The target is the TubC N-terminal docking domain-containing protein from Aquabacterium sp.

Target sequence: MDDFFALPAFKPQDALVNLRRQLRELKLTERAGGELVRFELAGDTVVELKAEADAIAARIARRPARTPEWDSRRIASSADLRAFADDAKKRVSRWAEDRD

Starting antibody Fv, heavy chain (H:) and light chain (L:), each numbered sequentially from its first residue: VH: QVQLVQSGGEVKKPGASVKVSCKASGYTFTSYYISWVRQAPGQGLEWMGWIIFSFGITNYEQKFQGRVTMTTDTSTGTAYMELRSLTSDDTAVYYCARLDFFASSSGYIEAFDVWGQGTTVTVSS VL: DIQLTQSPDSLAVSLGERATINCKSSQSLYLEVDKKSDLAWYQQKPGQPPKLLIYWASKRASGVPDRFSGSGSGTDFTLTISSLQAEDVAVYYCQQNFLVPYTFGGGTKVDIK

The two are predicted to dock like this:
Amino acid sequence: MDDFFALPAFKPQDALVNLRRQLRELKLTERAGGELVRFELAGDTVVELKAEADAIAARIARRPARTPEWDSRRIASSADLRAFADDAKKRVSRWAEDRD
Amino acid sequence: QVQLVQSGGEVKKPGASVKVSCKASGYTFTSYYISWVRQAPGQGLEWMGWIIFSFGITNYEQKFQGRVTMTTDTSTGTAYMELRSLTSDDTAVYYCARLDFFASSSGYIEAFDVWGQGTTVTVSS
Amino acid sequence: DIQLTQSPDSLAVSLGERATINCKSSQSLYLEVDKKSDLAWYQQKPGQPPKLLIYWASKRASGVPDRFSGSGSGTDFTLTISSLQAEDVAVYYCQQNFLVPYTFGGGTKVDIK
Repeated sequence: MDDFFALPAFKPQDALVNLRRQLRELKLTERAGGELVRFELAGDTVVELKAEADAIAARIARRPARTPEWDSRRIASSADLRAFADDAKKRVSRWAEDRD
Repeated sequence: QVQLVQSGGEVKKPGASVKVSCKASGYTFTSYYISWVRQAPGQGLEWMGWIIFSFGITNYEQKFQGRVTMTTDTSTGTAYMELRSLTSDDTAVYYCARLDFFASSSGYIEAFDVWGQGTTVTVSS
Repeated sequence: DIQLTQSPDSLAVSLGERATINCKSSQSLYLEVDKKSDLAWYQQKPGQPPKLLIYWASKRASGVPDRFSGSGSGTDFTLTISSLQAEDVAVYYCQQNFLVPYTFGGGTKVDIK
């Protein structure tokens, strides 16, 4: 009964662990950056994440560059988490094709 | 109190398929990873793949790619693993296991902290 | 893929004596953000699923007796049973969740001498 209707409350720290795992599987290199978690593609930072009290503050590069243009996202739900992970997968795939 | 309860053992002929279920109870979480791990008689443990329970996103070990399908039913809290084109080499105990991401006073656990009881699949001619 | 090599394959230890099991990874399991190595140890008794003993290379899981300890970092890891008990007869596996495919060591069978 309880399992049927219960979605867990969004916990940014738990969600961050999940998202970090998914980004590593995209072959992005995880780096520590103070309170930020950074992910690099071929030496360029393409994702930055920070867990806050009620959300993950995220940004993702429009394309890899030393100083990229960023798209900012607020991840405050499991749906937001999935949407961000799907977006990252699509961008990384496109960036790989553009380099060929 | 957290449990993973698997479906019962099965006997199959070569070429058949098997679908094993793994029902989670005692708690709900939409982002958990469920891994499937098998163990042939007298052998070690072999990771087959994972599924993110609520999203249905999968990652399969290469040797099973094309033969395995992992799915979830969020309304029942159940994960499934289907293995097709069985051979005698697929005779094993099949486990589901949860990768725990919940933080604790000691930090989060990056390990399989809850295992199903196992499902014996025997493939014989 | 990350290979985990356990040694020895089997060992026999007298009750109350120390058992030492080694696990070597083909590449570093160290996570910079966590400042910990992503290596776990499991105990498996006949007819049972594996049971988590150690995670993060050295953290004891809930309910695991103090005689079990893990050490090491990067590529070289050790599980130690400081005073072997009868109930510790089992096969022990190391395992990494650092990167797919997730892999297990080949196992170490521990028996009473």

Every structure and binding outcome described here is computed by a model, not measured in an experiment.

Which better describes the H:Tyr33Glu variant: a stronger binder than the starting design, which is the current lead, or a weaker one?

Prediction: A weaker one, so the lead stays as it is. H:Tyr33, in CDR-H1, lays its ring against the target's Arg21. With Glu there, the model cannot settle on an interface. A likely reason is the lost aromatic surface, which an opposite charge does not seem to replace.

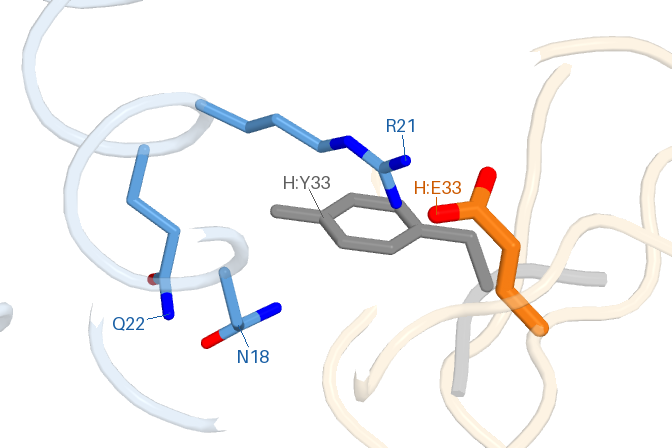
Close-up of H:Tyr33Glu, with the old side chain in gray, the new one in orange and the target's Asn18, Arg21 and Gln22 in blue. The close-ups each come from a single predicted structure, whose polar contacts are dashed; the text counts only contacts that most of the models share.

Would ordering L:Val33Asp give me a better binder than I have now?

Prediction: No, a worse binder, and the change is dropped. L:Val33, in CDR-L1, nestles among the target's Arg20, Glu30, Ala32 and Val37. The model finds no dependable placement for Asp. Probably a charged group suits this partly greasy spot poorly, especially with Glu30 nearby.

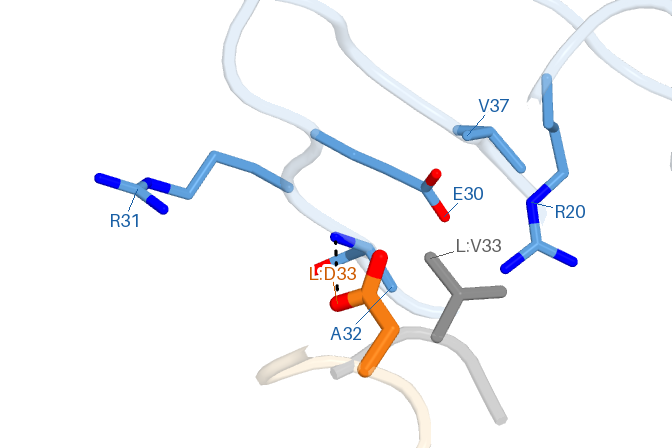
Close-up of L:Val33Asp with the target's Arg20, Glu30, Arg31, Ala32 and Val37.

How would you describe the impact of H:Tyr33Phe, L:Leu31Ile and L:Tyr102Trp, made together, on binding?

Prediction: Negative, most likely; the lead is unchanged. In the lead, H:Tyr33 packs against the target's Arg21, L:Leu31 (CDR-L1) against Arg24, and L:Tyr102 (CDR-L3) hydrogen-bonds to Arg21. None of the replacements can be placed reliably. Two of the changes remove a tyrosine hydroxyl, which may matter beside arginine, but the three effects cannot be separated.

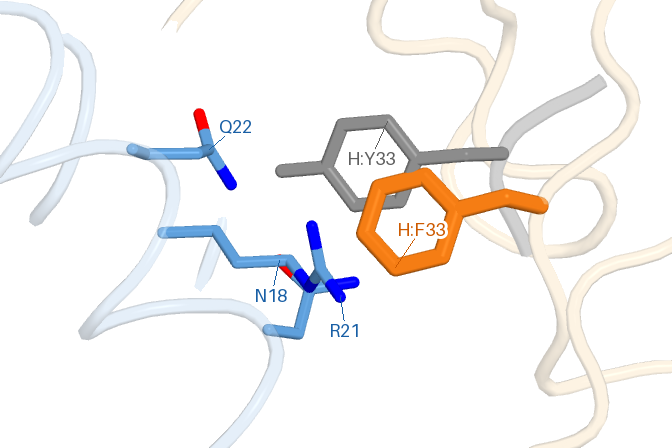
Close-up of H:Tyr33Phe with the target's Asn18, Arg21 and Gln22.

Is it correct to say that the L:Asn97Tyr variant outperforms the current lead in binding the target?

Prediction: Incorrect; it underperforms, and Asn stays. L:Asn97, in CDR-L3, uses its backbone to hydrogen-bond to the target's Arg21. Tyr also has a backbone, so the contact is not ruled out chemically, yet the modelled interface becomes uncertain. The much larger side chain may disturb the loop.

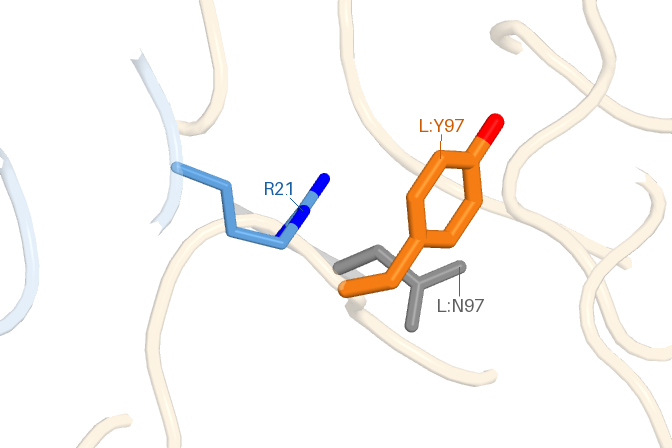
Close-up of L:Asn97Tyr with the target's Arg21.

Which better describes the H:Phe102Ile variant: a stronger binder than the current lead, or a weaker one?

Prediction: A stronger one, and it becomes the current lead. Position 102, in CDR-H3, packs on the target's Asp14 before and after the change. The one recorded gain is elsewhere: the backbone of L:Val100 now hydrogen-bonds to the target's Glu25. Perhaps a bulky aromatic ring is simply unnecessary beside a charged Asp, though the contacts explain little of the improvement.

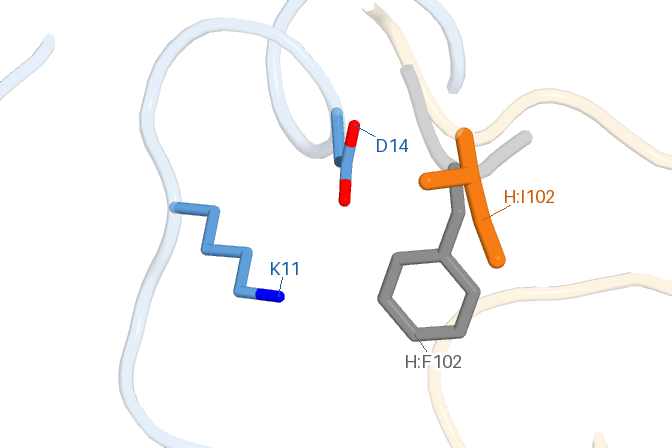
Close-up of H:Phe102Ile with the target's Lys11 and Asp14.

Would ordering H:Phe55Glu, on top of H:Ile102, give me a better binder than I have now?

Prediction: Yes, a better binder, and the lead now carries both changes. In CDR-H2, Phe55 packs on the target's Ser78 and Arg82 and makes a backbone hydrogen bond to Arg82. Glu55 touches only Asn18 and Arg82, and lightly. Elsewhere, H:Asn59 gains a hydrogen bond to Glu25 and the backbone of H:Asp100 one to Arg21, while L:Asn97, L:Val100 and L:Tyr102 lose theirs. The gain plausibly comes from putting a negative charge near positive Arg82, even without a clear salt bridge.

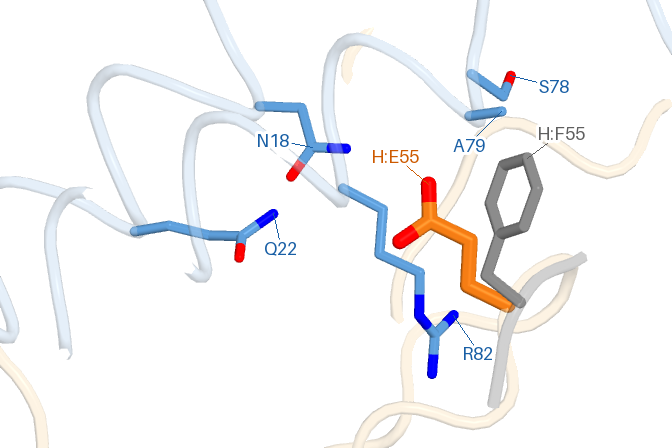
Close-up of H:Phe55Glu with the target's Asn18, Gln22, Ser78, Ala79 and Arg82.

How would you describe the impact of H:Ser54Asp, H:Ala103Thr and H:Tyr108Val, made together, on binding?

Prediction: Strongly negative, most likely; all three are set aside. H:Ser54 (CDR-H2) only grazes the target's Leu7. In CDR-H3, H:Ala103 packs on Gln13 and bonds through its backbone to Asp14, while H:Tyr108 packs on Val17 and hydrogen-bonds to Arg20. The variant's interface is unresolved. Val cannot supply the side-chain hydrogen bond of Tyr, but this design alone cannot assign the blame.

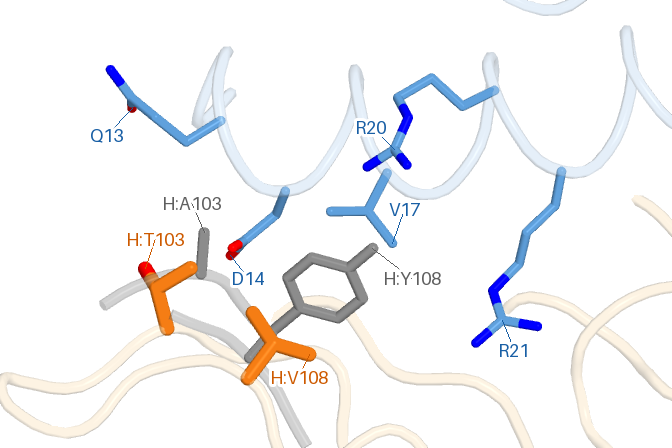
Close-up of H:Tyr108Val and H:Ala103Thr with the target's Gln13, Asp14, Val17, Arg20 and Arg21.

Is it correct to say that the H:Tyr108Val variant, with no other change, outperforms the current lead in binding the target?

Prediction: Incorrect; it underperforms by a wide margin, and Tyr108 remains. This single change is enough for a large loss. Tyr108 offers the target both a ring against Val17 and a hydrogen bond to Arg20. Val is greasy but smaller and has no polar group, which probably explains why the interface can no longer be modelled with confidence.

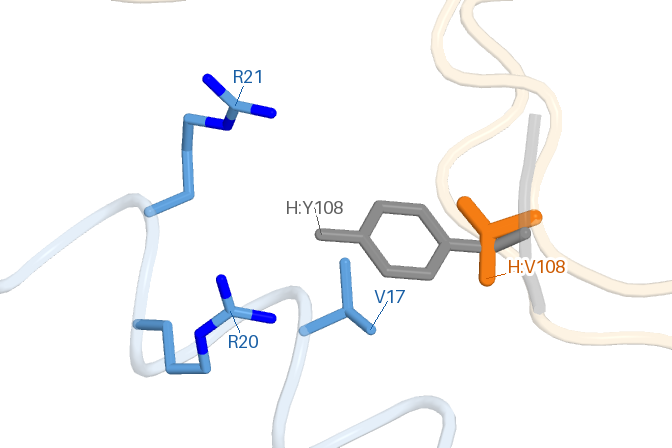
Close-up of H:Tyr108Val with the target's Val17, Arg20 and Arg21.

Which better describes the H:Glu55Tyr variant: a stronger binder than the current lead, or a weaker one?

Prediction: A weaker one, so Glu55 is kept. Tyr55 actually makes more contacts: it packs on and hydrogen-bonds to the target's Ser78, and its backbone bonds to Arg82. L:Val100 regains its backbone bond to Glu25, while H:Asn59 loses its own bond to that residue. Contact number therefore misleads here; the missing negative charge near Arg82 is the likelier reason.

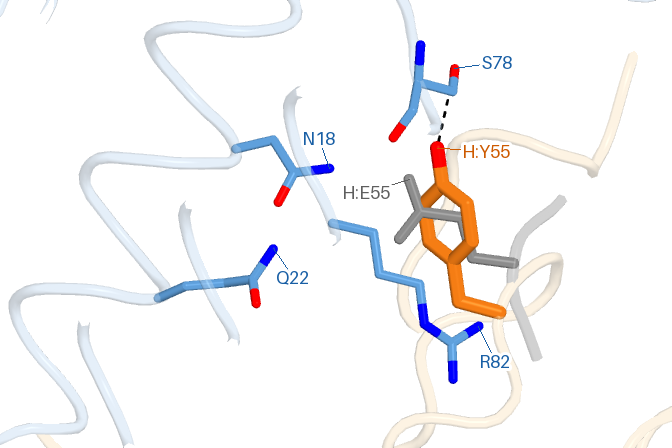
Close-up of H:Glu55Tyr with the target's Asn18, Gln22, Ser78 and Arg82.

Would ordering H:Ile52Asn, H:Phe101Tyr and H:Tyr108Val together give me a better binder than I have now?

Prediction: No, a much worse binder, and the lead stands. H:Ile52 (CDR-H2) lightly touches the target's Asn18 and Gln22, H:Phe101 (CDR-H3) packs on Val17 and Asn18, and H:Tyr108 contacts Val17 and Arg20. The new contacts cannot be read with confidence. Tyr108Val is already very harmful alone, so the other two changes remain unjudged.

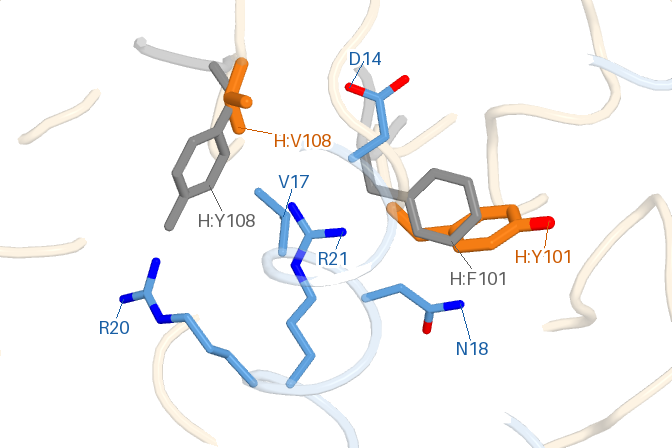
Close-up of H:Phe101Tyr and H:Tyr108Val, the variant laid onto the earlier design's pose, with the target's Asp14, Val17, Asn18, Arg20 and Arg21.

How would you describe the impact of H:Ser54Thr, L:Leu31Pro and L:Glu32Gly, made together, on binding?

Prediction: Strongly negative, most likely; none is carried forward. H:Ser54 hardly meets the target, at Leu7. In CDR-L1, L:Leu31 packs on Arg24, and L:Glu32 forms a salt bridge with Arg31 and a hydrogen bond to the backbone of Ala32. Gly has no side chain to make either, a plausible contributor, though the changes are not tested apart.

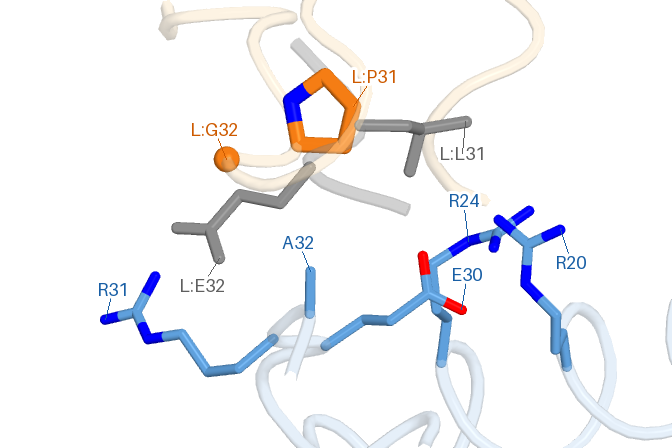
Close-up of L:Glu32Gly and L:Leu31Pro, the variant laid onto the earlier design's pose, with the target's Arg20, Arg24, Glu30, Arg31 and Ala32.

Is it correct to say that the variant with H:Gly26Pro, H:Phe29Leu and H:Ile102Met outperforms the current lead in binding the target?

Prediction: Incorrect; it underperforms, and the lead is retained. In CDR-H1, position 26 has no steady target contact either way, while Phe29 gives up a light touch on the target's Phe5 and Ala6 on becoming Leu. Met102 packs more fully on Asp14 than Ile did, but the backbone bond from H:Asp100 to Arg21 disappears. Which change costs most is unresolved.

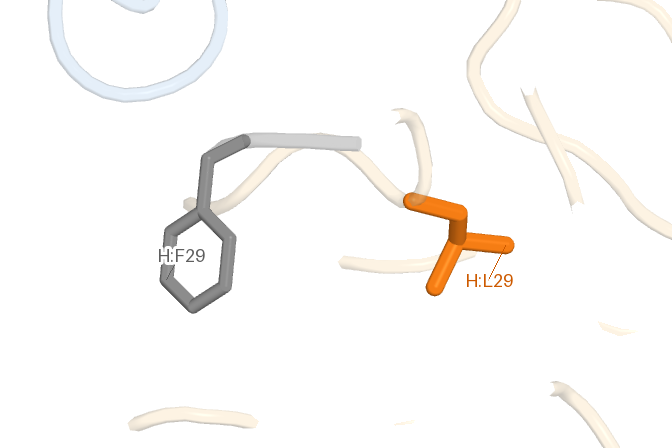
Close-up of H:Phe29Leu, the old binder laid onto the new pose, with no target residue close enough to be drawn.

Which better describes the variant with H:Asp100Trp, H:Phe101Asn and H:Glu110Gly: a stronger binder than the current lead, or a weaker one?

Prediction: A much weaker one; the lead does not move. All three sit in CDR-H3. Asp100 bonds to the target's Arg21 through its backbone, Phe101 packs on Val17 and Asn18, and Glu110 forms a salt bridge with Arg21. The model loses a clear interface. Removing the ring and the negative charge together plausibly hurts, without showing which matters more.

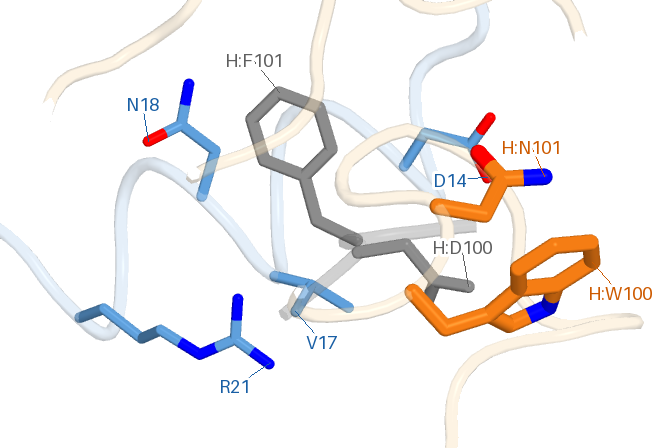
Close-up of H:Phe101Asn and H:Asp100Trp, the variant laid onto the earlier design's pose, with the target's Asp14, Val17, Asn18 and Arg21.

Would ordering H:Thr28His, H:Glu110Tyr and L:Leu31Glu together give me a better binder than I have now?

Prediction: No, a much worse binder, so all three are left out. H:Thr28 (CDR-H1) just brushes the target's Phe4, H:Glu110 pairs with Arg21, and L:Leu31 packs on Arg24. The replacements have no trustworthy placement. Tyr cannot keep the salt bridge of Glu110, a likely part of the loss, but the changes are not separated.

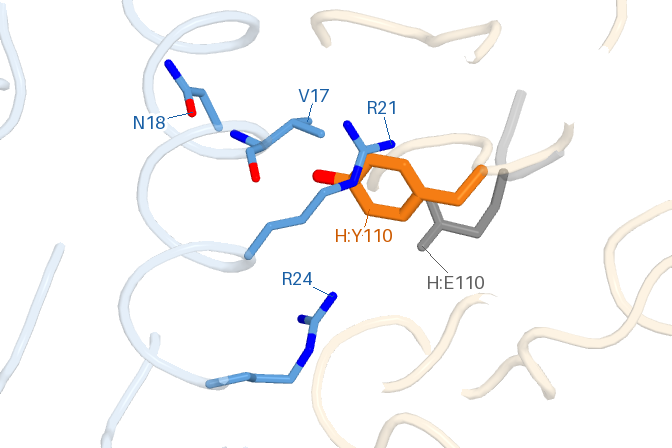
Close-up of H:Glu110Tyr, the variant laid onto the earlier design's pose, with the target's Val17, Asn18, Arg21 and Arg24.

How would you describe the impact of H:Ile102Val on binding?

Prediction: Negligible, most likely; Ile102 stays in the lead. Both side chains lightly touch the target's Asp14. They are similar branched, greasy groups differing little in size, which fits the lack of any real difference.

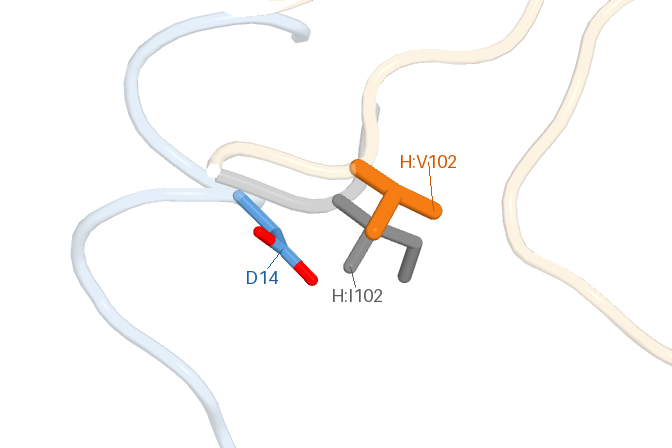
Close-up of H:Ile102Val with the target's Asp14.

Is it correct to say that the variant with H:Tyr27Trp, L:Phe98Leu and L:Val100Ser outperforms the current lead in binding the target?

Prediction: Correct; it outperforms the reference, and all three changes join the lead. H:27 (CDR-H1) has no steady target contact before or after. In CDR-L3, position 98 keeps its backbone bond to the target's Arg24, while Ser100 swaps packing on Glu25 for hydrogen bonds from both side chain and backbone. Backbone bonds also appear from H:Glu55 to Arg82 and L:Asn97 to Arg21, and L:Tyr102 bonds to Arg21 again; H:Asp100 loses its bond there. A small polar Ser beside charged Glu25 is a plausible help, but the credit is shared.

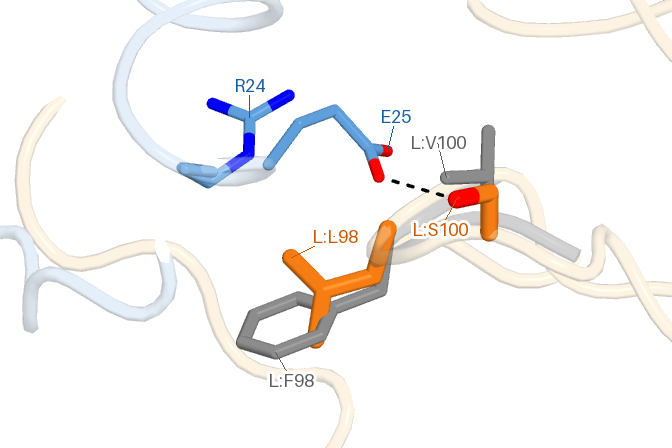
Close-up of L:Val100Ser and L:Phe98Leu with the target's Arg24 and Glu25.

Which better describes the variant with H:Tyr33Lys, H:Leu99Arg and H:Phe101Tyr: a stronger binder than the current lead, or a weaker one?

Prediction: A much weaker one, and the lead is kept. H:Tyr33 now hydrogen-bonds to the side chain and backbone of the target's Asn18 and packs on Arg21; H:Leu99 (CDR-H3) also packs on Arg21, and H:Phe101 on Asp14, Val17 and Asn18. No interface is modelled confidently after the changes. Two added positive charges near Arg21 probably repel it, though Phe101Tyr may contribute.

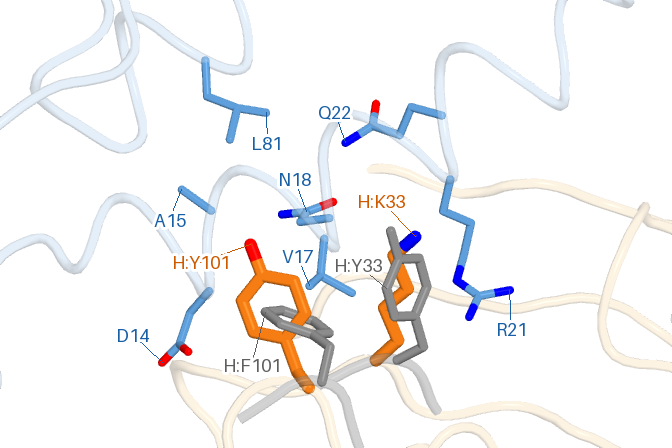
Close-up of H:Phe101Tyr and H:Tyr33Lys, the variant laid onto the earlier design's pose, with the target's Asp14, Ala15, Val17, Asn18, Arg21, Gln22 and Leu81.

The best design overall carries H:Tyr27Trp, H:Phe55Glu, H:Phe102Ile, L:Phe98Leu and L:Val100Ser, and is predicted to bind far better than the start.

Final design: VH: QVQLVQSGGEVKKPGASVKVSCKASGWTFTSYYISWVRQAPGQGLEWMGWIIFSEGITNYEQKFQGRVTMTTDTSTGTAYMELRSLTSDDTAVYYCARLDFIASSSGYIEAFDVWGQGTTVTVSS VL: DIQLTQSPDSLAVSLGERATINCKSSQSLYLEVDKKSDLAWYQQKPGQPPKLLIYWASKRASGVPDRFSGSGSGTDFTLTISSLQAEDVAVYYCQQNLLSPYTFGGGTKVDIK

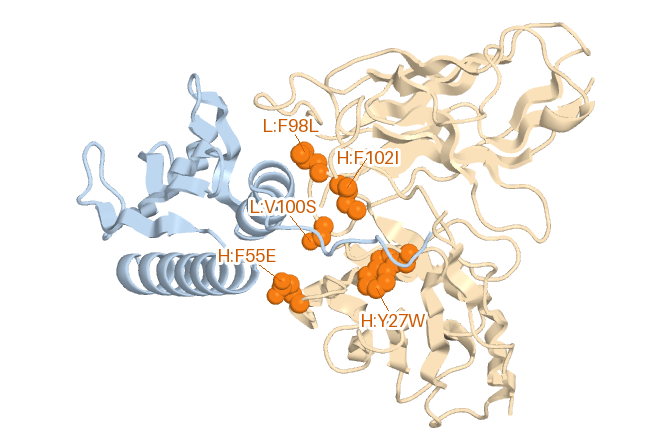
The whole final complex, with the target in pale blue, the binder in pale orange and the side chains that differ from the start as orange spheres.

What does this target want from a binder? Its face is rich in arginine, and the predictions favor meeting it with negative charge, aromatic rings and hydrogen bonds. The clearest single requirement is Tyr at H:108, serving Val17 and Arg20; avoid Val there. At H:55, Glu near Arg82 is favored over both Phe and Tyr. H:33 favors Tyr over Glu; Phe and Lys also fared badly there, but only alongside other changes. Keep a greasy side chain at L:33, not Asp, and keep Asn at L:97 rather than Tyr.

H:102 needs only a modest greasy side chain: Ile is favored over Phe and matched by Val. Glu at H:110 and L:32, facing Arg21 with Arg24 and Arg31 respectively, looks worth keeping, as do Phe at H:101 and Leu at H:99 and L:31, but these were changed only in groups. Ser at L:100 suits Glu25 on paper, with the same caution. Above all, avoid adding positive charge beside the arginines, and do not judge a change by its number of contacts alone.